# Fitting an antibody to the CS domain of NudC domain-containing protein 2

The site on the CS domain of mouse NudC domain-containing protein 2 is mostly polar, with lysines, an arginine and a histidine among a few hydrophobic residues. A binder covering it must make up for the water those groups lose.

Target sequence: CGTPWGQWYQTLEEVFIEVQVPPGTRAQDIQCGLQSRHVALAVGGREILKGKLFDSTIADEGTWTLEDRKMVRIVLTKTKRDAANCWTSLL

Starting antibody Fv: VH: QITLKESGPTLVKPTQTLTLTCTFSGFSLAEDGVEASWIRQPPGKALEWLASIDHNGRKDYNPSLKSRLTVTKDTSKNQVVLTMTNMDPVDTATYYCAREDDGSLDYWGQGTLVTVSS VL: DIQMTQSPSSLSTSVGDRVTITCRASQDNLRFLAWYQQKPGKAPKLLIYDASKLASGVASRFSGSGSGTDFTFTISSLQPEDVATYFCQQLYLDIYTFGQGTKLEIK

A model of the two together, with the target as the first chain:
């Protein structure tokens, strides 16, 4: 699913959030908070994404990385992992 | 139009279990993204979060009180129930239920004062 | 420890004055922070969410700002009906934490 800041998509077990960031962005410029039902991402003090997730995730398994393409990639693990629990929106 | 109302006993003896019910009107607990929370406030003191339950039945508890708390919901009755065991006079407080939206509590019940004394 | 420290604990000032109340979090809560007004005998009322966004139907004289660990609530011109206790609240690691409150009075 496309968004103004990038895209998000899912598998049965995981949710992926990919945010485009300016060239030259460093890991120290990124503030990312991953809770079980809430996500927030700011780059250089500018909020890009913030809100309540469609459904619960396992907070301890949430991760984020800054990729070589100047993209922040967030990976969340769904609490419910069957076809009946497909997320219809990120937030 | 959205209202929440707490109900239950106003006087409880030490060691007894408190059971409080929150009834929602103008809004369904079965809707996606809905979370209900319980908060208490001792007279003249700060607010203290107790527990939350979401539309999928996920529960979160205040870690300092977790062993004493149970939160459940009955979507057919549009109700959320809090149970708190082993009540003590220090638990005397006004108990509120509230709806959570995006990390904040946007609708609150009027509260019910629960006094714990012999 | 997840803590919210609110100051001052009480404040007495005049109608028309600018009022400032602060909250400090123990860790960066990524602006999951709210401000509430509570009048005696009443439930809290949400004024500000996401650190700076005004809740529906709330007067524009109320505002919030801040990021990281330091947050400020402001009343630009105090009105008589603003006499109340004000609380901050954060959501961090799925735990709701409230400040101890600020009792606001008019001289």
């Amino acid at each position: 699913c496309g968004t103004p800041w990038g895209q998000w998509y899912q598998t049965l077990e995981e949710v992926f959030i990919e945010v485009q960031v300016p060239p030259g962005t460093r890991a120290q410029d990124i503030q990312c908070g991953l809770q079980s039902r809430h996500v927030a991402l700011a780059v250089g003090g500018r909020e890009i994404l913030k809100g309540k997730l469609f459904d619960s995730t396992i907070a301890d398994e949430g991760t984020w990385t800054l990729e070589d393409r100047k993209m922040v990639r967030i990976v969340l693990t769904k609490t419910k992992r069957d076809a009946a629990n497909c997320w219809t929106s990120l937030l | 139009q959205i209202t929440l109302k707490e109900s239950g006993p106003t006087l409880v003896k030490p060691t007894q279990t408190l059971t409080l019910t929150c009834t929602f009107s103008g809004f369904s607990l079965a809707e996606d993204g809905v979370e209900a929370s319980w908060i208490r406030q001792p007279p003249g003191k700060a607010l203290e979060w107790l527990a939350s339950i979401d539309h999928n039945g996920r529960k979160d508890y205040n870690p300092s009180l977790k062993s004493r708390l149970t939160v459940t919901k009955d979507t057919s009755k549009n109700q959320v129930v809090l149970t708190m065991t082993n009540m003590d006079p220090v638990d005397t407080a006004t108990y509120y239920c509230a709806r959570e939206d995006d990390g904040s509590l946007d609708y609150w019940g009027q509260g019910t004062l629960v006094t714990v004394s012999s | 420890d997840i803590q919210m420290t609110q100051s001052p604990s009480s404040l007495s000032t005049s109608v028309g004055d600018r009022v400032t109340i602060t909250c400090r979090a123990s860790q960066d809560n990524l602006r999951f922070l709210a401000w509430y007004q509570q009048k005696p005998g009443k439930a809290p009322k949400l004024l500000i969410y996401d650190a700076s966004k005004l809740a529906s139907g709330v007067a524009s004289r109320f505002s919030g700002s801040g990021s990281g660990t330091d947050f400020t609530f402001t009343i630009s011109s105090l009105q008589p009906e603003d006499v109340a206790t004000y609380f901050c609240q954060q959501l961090y690691l799925d735990i709701y934490t409230f400040g101890q409150g600020t009792k606001l009075e008019i001289k």

Every structure and outcome here is a computed prediction, not a laboratory measurement. Numbering runs sequentially along each chain, and residues without a heavy-chain or light-chain label belong to the target. Each round modifies the incumbent, the best design so far.

## Round 1

Q: Is the variant with heavy-chain p.Glu100Tyr and p.Asp102Gln and light-chain p.Arg31Asn worse at binding than the starting design?

A: Yes, it is predicted to be worse, and is dropped. In CDR-H3, heavy-chain Tyr100 keeps the hydrogen bond to His38 but merely rests against Lys52, where glutamate forms a salt bridge. That lost charge pair is a plausible cause, since the other two positions change little in their contacts.

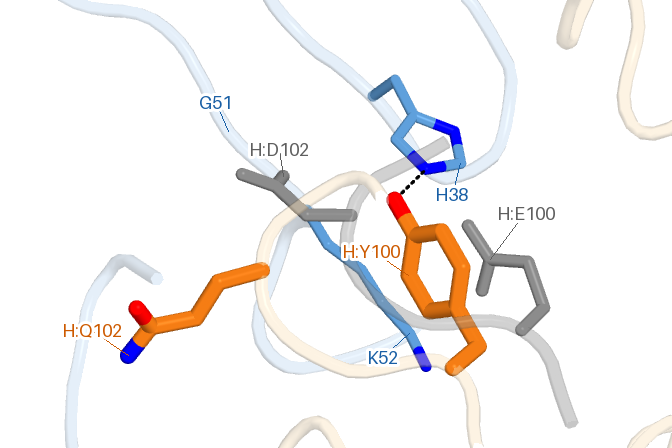
Heavy-chain p.Glu100Tyr and p.Asp102Gln near target His38 and Lys52, with old side chains gray, new ones orange and target residues blue. These views use one predicted model apiece and draw its polar contacts as dashes; the text goes by what most predictions agree on, which may be fewer bonds.

## Round 2

Q: With light-chain p.Asn29Val, p.Leu30Phe and p.Phe32Trp, does the antibody still hold on as well?

A: No, it is predicted to hold on far less well, so the incumbent stays. In the incumbent's CDR-L1, light-chain Leu30 and Phe32 lie against the target's strands around Ala40. Enlarging both may crowd that surface, but the variant cannot be placed reliably, so no contacts confirm this.

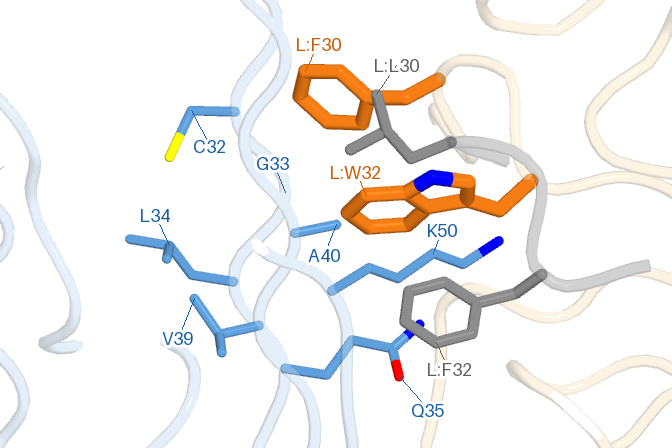
Light-chain p.Phe32Trp and p.Leu30Phe near target Cys32, Ala40 and Lys50.

## Round 3

Q: How do heavy-chain p.Asp54Trp and light-chain p.Leu30Asn and p.Tyr92Ser alter recognition?

A: Predicted recognition is about unchanged, and the incumbent stays. In CDR-H2, heavy-chain Trp54 trades a salt bridge with Arg37 for broad contact with Arg37 and Lys52 through Ser56. Light-chain Asn30 loses leucine's packing but keeps the backbone hydrogen bond to Lys50, while light-chain Ser92 remains peripheral. Gains and losses may cancel.

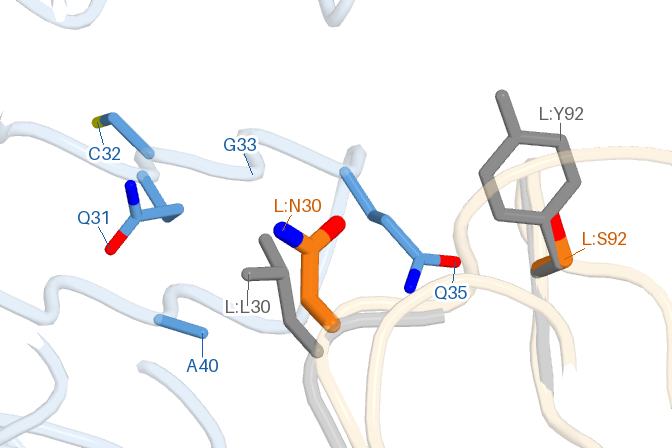
Light-chain p.Leu30Asn and p.Tyr92Ser near target Gln31, Gln35 and Ala40.

## Round 4

Q: Do heavy-chain p.Gly33Gln and p.Arg58His and light-chain p.Arg31Lys leave binding unchanged?

A: No, predicted binding goes up slightly, and all three carry forward. Light-chain Lys31 keeps the backbone hydrogen bond to Lys50 without arginine's close approach of like charges, which may ease repulsion. Heavy-chain His58 exchanges a hydrogen bond to Ser36 for packing against target Ser56, and heavy-chain Gln33 loses a backbone bond to Lys52.

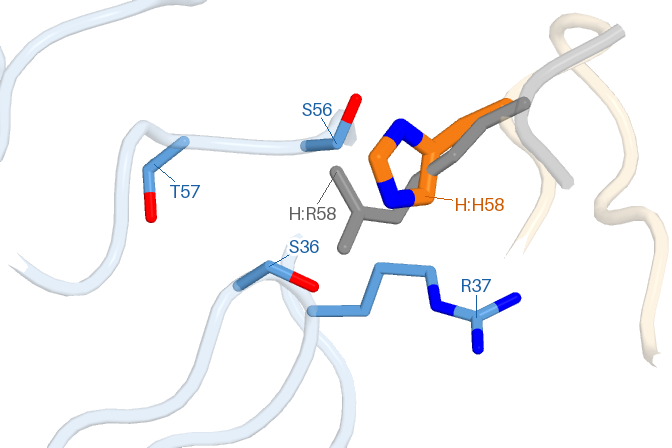
Heavy-chain p.Arg58His near target Ser36 and Ser56.

## Round 5

Q: Is the variant with heavy-chain p.Asn56Trp and light-chain p.Phe32Ile a poorer binder than the incumbent?

A: Yes, it is modelled as poorer, and is discarded. Heavy-chain Trp56 gives up hydrogen bonds to Asp55 and Lys80 to lean on Phe54, while light-chain Ile32 no longer reaches Val39 or Ala40. The antibody shifts, and heavy-chain Glu100 loses both His38 and Lys52. Either replacement could be responsible.

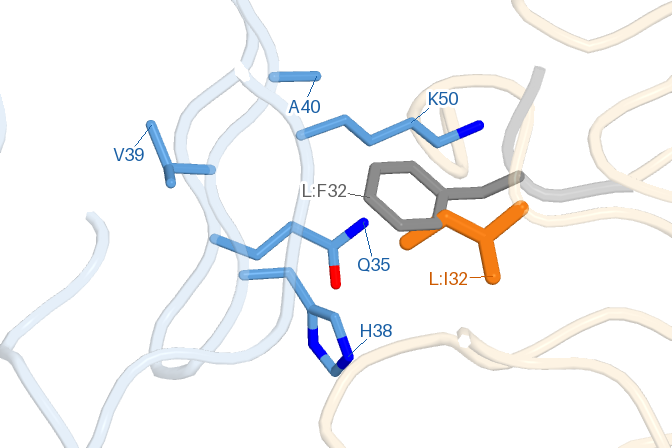
Light-chain p.Phe32Ile near target His38, Val39, Ala40 and Lys50.

## Round 6

Q: Does the variant with light-chain p.Tyr92Gln and p.Leu93Lys hold the target as well as before?

A: Yes, and it is predicted to hold better, becoming the incumbent. In CDR-L3, light-chain Gln92 still only grazes Gln35, and light-chain Lys93 keeps the backbone hydrogen bond to it. Elsewhere, heavy-chain His58 gains a hydrogen bond to Ser36 and heavy-chain Glu35 loses a salt bridge to Lys52. These contacts do not clearly explain the gain.

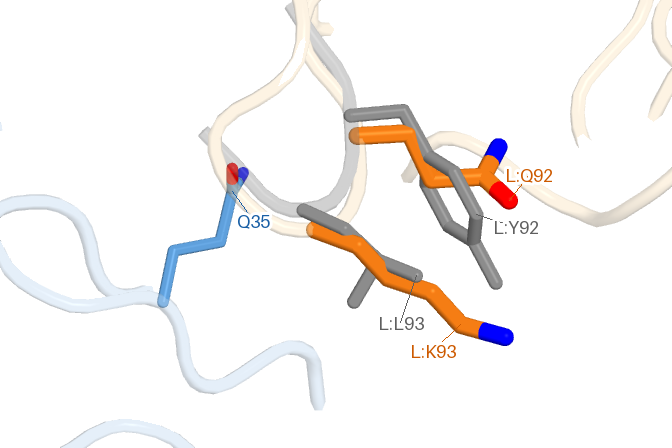
Light-chain p.Leu93Lys and p.Tyr92Gln near target Gln35.

## Round 7

Q: What do heavy-chain p.Asp54Trp and p.Glu100Gln do to recognition?

A: Computed recognition worsens, and neither is kept. The salt bridges from these positions to Arg37 and Lys52 disappear, as does the hydrogen bond to His38, although the tryptophan packs against Arg37 and His38. Because round 3 tolerates that tryptophan, suspicion falls more on glutamine, which has glutamate's shape without its charge.

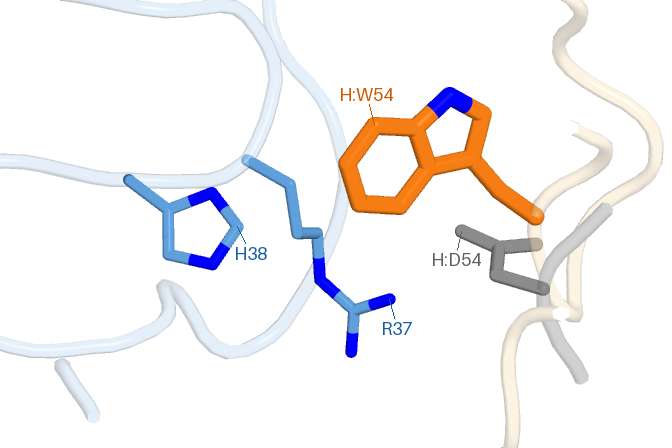
Heavy-chain p.Asp54Trp near target Arg37 and His38.

## Round 8

Q: Is binding unchanged by heavy-chain p.Asp60Ala and p.Glu100Leu and light-chain p.Phe32Tyr?

A: No, predicted binding goes down, so the incumbent remains. Heavy-chain Leu100 cannot form glutamate's polar links to His38 and Lys52, and heavy-chain Ala60 loses a faint contact with Ser36. Light-chain Tyr32 leaves Ala40 but adds hydrogen bonds to the backbone of Val39 and Gly51, apparently without making up the difference.

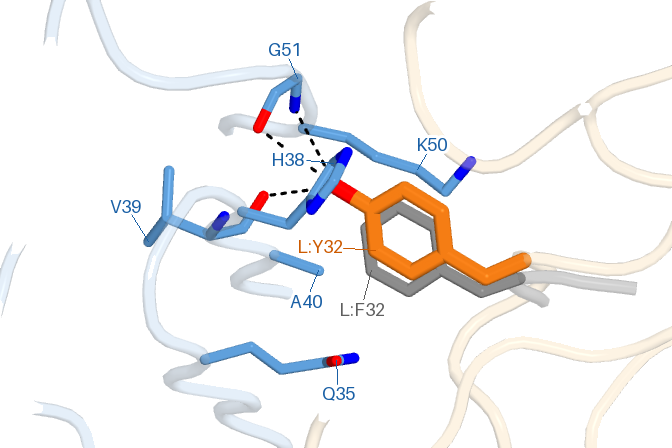
Light-chain p.Phe32Tyr near target His38, Val39 and Gly51.

## Round 9

Q: Does the variant with heavy-chain p.Asn56Ser and light-chain p.Tyr96Phe bind worse than the incumbent?

A: No, it is predicted to be roughly equivalent, and is not adopted. Heavy-chain Ser56, small and polar like asparagine, preserves the hydrogen bond to Asp55 and meets Lys80 through a backbone bond. Light-chain position 96 makes no lasting contact with either ring.

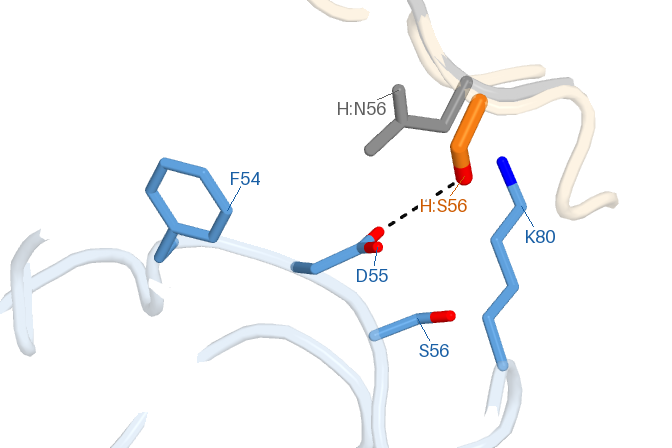
Heavy-chain p.Asn56Ser near target Asp55 and Lys80.

## Round 10

Q: With heavy-chain p.Asp54His and light-chain p.Phe32Trp and p.Lys53Ser, is the target held as well as before?

A: Yes, and slightly better in the prediction, so all three are kept. Light-chain Trp32 adds Gly51 to the packing against His38, Ala40 and Lys50. Heavy-chain His54 gives up the Arg37 salt bridge, but removes a negative charge near Asp55 and hydrogen-bonds to target Ser56. Light-chain Ser53 has no stable contact. Tryptophan alone therefore seems unlikely to explain round 2.

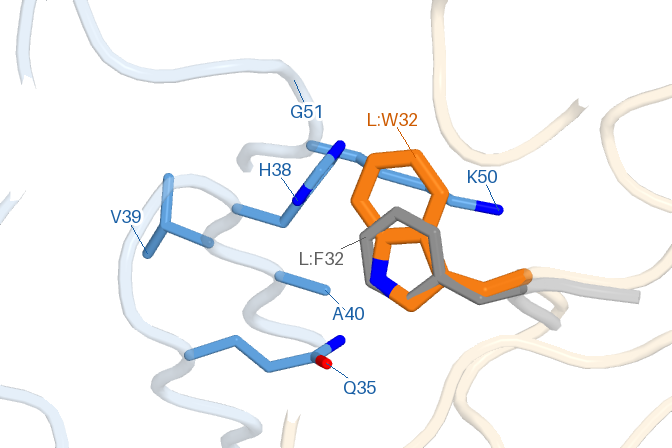
Light-chain p.Phe32Trp near target His38, Ala40, Lys50 and Gly51.

## Round 11

Q: How do heavy-chain p.His55Ser and p.His58Tyr change recognition?

A: Modelled recognition improves slightly, giving a new incumbent. Heavy-chain Tyr58 spreads across target Ser36, Ser56 and Thr79, where histidine reaches only Ser56. Heavy-chain Ser55 leaves target Asp55 but retains the hydrogen bond to Arg37. The larger ring may help, as may new packing by heavy-chain His54 against both target serines.

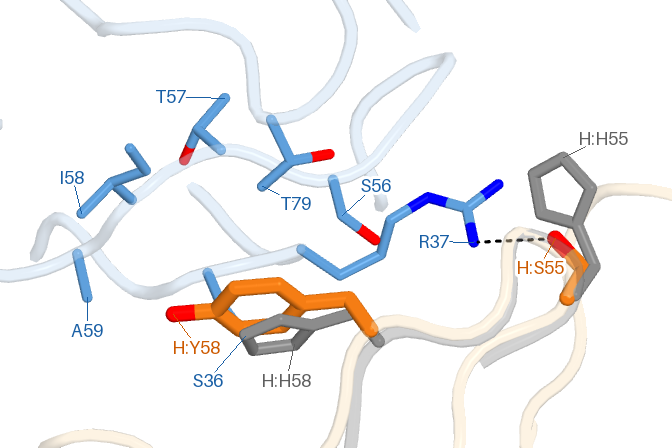
Heavy-chain p.His58Tyr and p.His55Ser near target Ser36, Arg37, Ser56 and Thr79.

## Round 12

Q: Do heavy-chain p.Ser55Gln and light-chain p.Trp32Met and p.Lys93Gln leave binding unchanged?

A: Yes, predicted binding is about the same, and the incumbent stands. Light-chain Met32 packs only against His38, heavy-chain Gln55 loses the Arg37 hydrogen bond, and light-chain Gln93 keeps the backbone bond to Gln35. A new salt bridge from heavy-chain Glu35 to Arg37 may offset the losses.

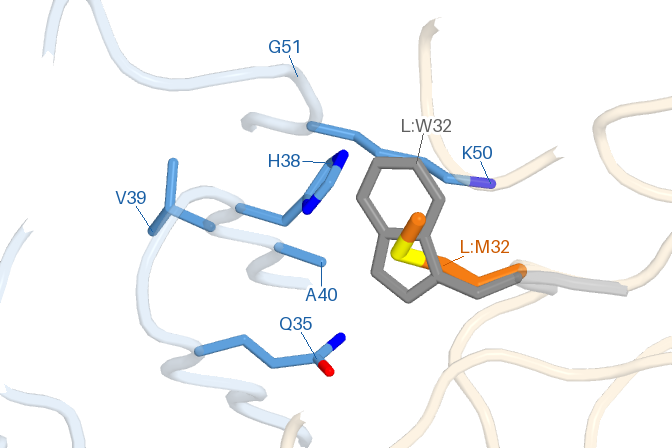
Light-chain p.Trp32Met near target His38, Ala40 and Lys50.

## Round 13

Q: Is the variant with heavy-chain p.Gly103Thr and light-chain p.Gln92Lys worse at binding?

A: Yes, it is predicted to be far worse, and is set aside. Both positions actually gain contacts: heavy-chain Thr103 presses against His38, and light-chain Lys92 makes a backbone bond to Gln35. However, heavy-chain His54 loses its packing against both target serines. A branched side chain in place of glycine may strain CDR-H3, though the contacts hardly explain so large a drop.

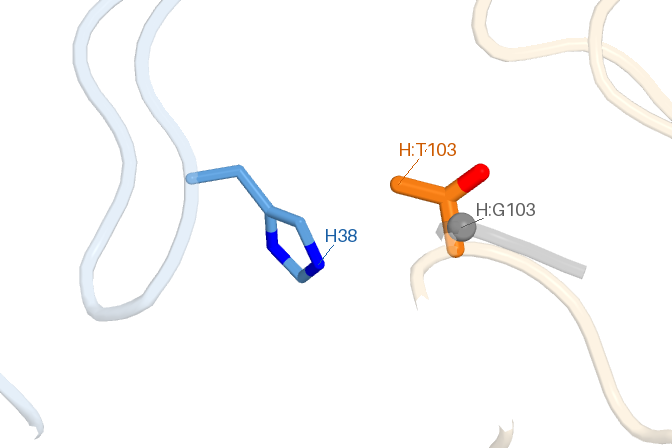
Heavy-chain p.Gly103Thr near target His38.

## Round 14

Q: Does the variant with heavy-chain p.Ser55Asp and p.Tyr58Asn hold on as well as the incumbent?

A: No, it is expected to hold slightly less well, and is dropped. Heavy-chain Asp55 gains a salt bridge to Arg37, but heavy-chain Asn58 replaces tyrosine's broad packing with a hydrogen bond to target Ser56. Heavy-chain His54 also loses its serine contacts. The lost packing may outweigh the added charge pairing.

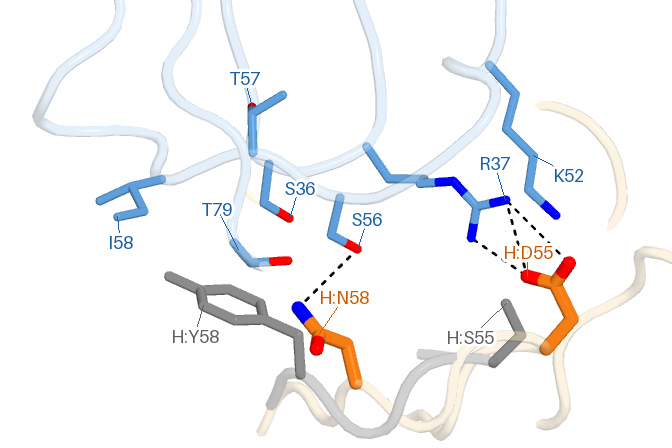
Heavy-chain p.Tyr58Asn and p.Ser55Asp near target Arg37, Ser56 and Thr79.

## Round 15

Q: How do heavy-chain p.Gln33Lys and p.Asn56Ser and light-chain p.Gln92Lys affect recognition?

A: Predicted recognition improves slightly, and all three are kept. Heavy-chain Lys33 loses a backbone bond to Lys52, and heavy-chain Ser56 bonds to target Ser56 instead of Asp55 and Thr79. The benefit may be indirect, as heavy-chain Glu35 in CDR-H1 now bridges Arg37 and Lys52. Light-chain Lys92 only brushes Gln35, and its acceptance here points to the threonine as the likelier problem in round 13.

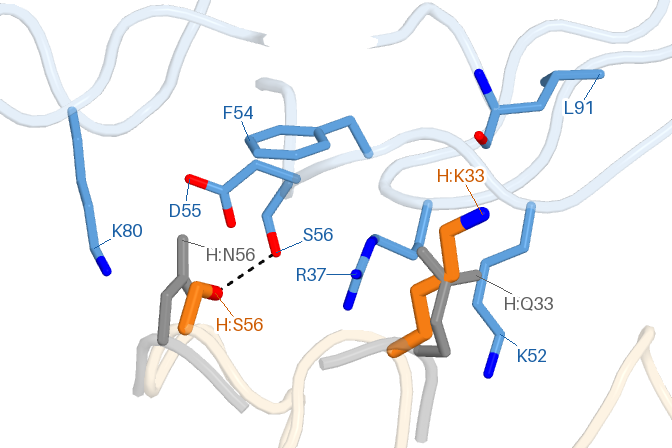
Heavy-chain p.Asn56Ser and p.Gln33Lys near target Arg37, Lys52, Phe54 and Ser56.

## What this target wants

The round 15 design is the overall best. It is predicted to bind far better than the start, with moderate confidence in its interface.

Final sequence: VH: QITLKESGPTLVKPTQTLTLTCTFSGFSLAEDKVEASWIRQPPGKALEWLASIHSSGYKDYNPSLKSRLTVTKDTSKNQVVLTMTNMDPVDTATYYCAREDDGSLDYWGQGTLVTVSS VL: DIQMTQSPSSLSTSVGDRVTITCRASQDNLKWLAWYQQKPGKAPKLLIYDASSLASGVASRFSGSGSGTDFTFTISSLQPEDVATYFCQQLKKDIYTFGQGTKLEIK

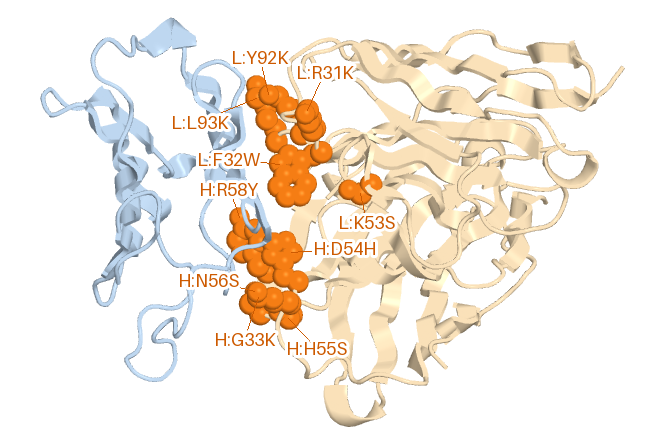
The final complex, with the target pale blue, the binder pale orange and side chains that differ from the start as orange spheres.

The predictions favor acidic partners for the target's basic residues: heavy-chain Glu35 for Arg37 and Lys52, heavy-chain Glu100 for His38 and Lys52, and light-chain Asp50 for Lys50.

They also favor broad packing, with light-chain Leu30 and Trp32 on the strands and heavy-chain Tyr58 on the loops, although some variants with less light-chain packing break even. Compact polar side chains suit heavy-chain positions 54 to 56. Light-chain Asp94 hydrogen-bonds to Gln35 and Ser36, while light-chain positions 31 and 93 bond through their backbones with various side chains.

The predictions argue against replacing heavy-chain Glu100, putting threonine at heavy-chain position 103, enlarging light-chain positions 30 and 32 together, or pairing heavy-chain Trp56 with light-chain Ile32. Since every round combines replacements, each of these preferences remains an inference.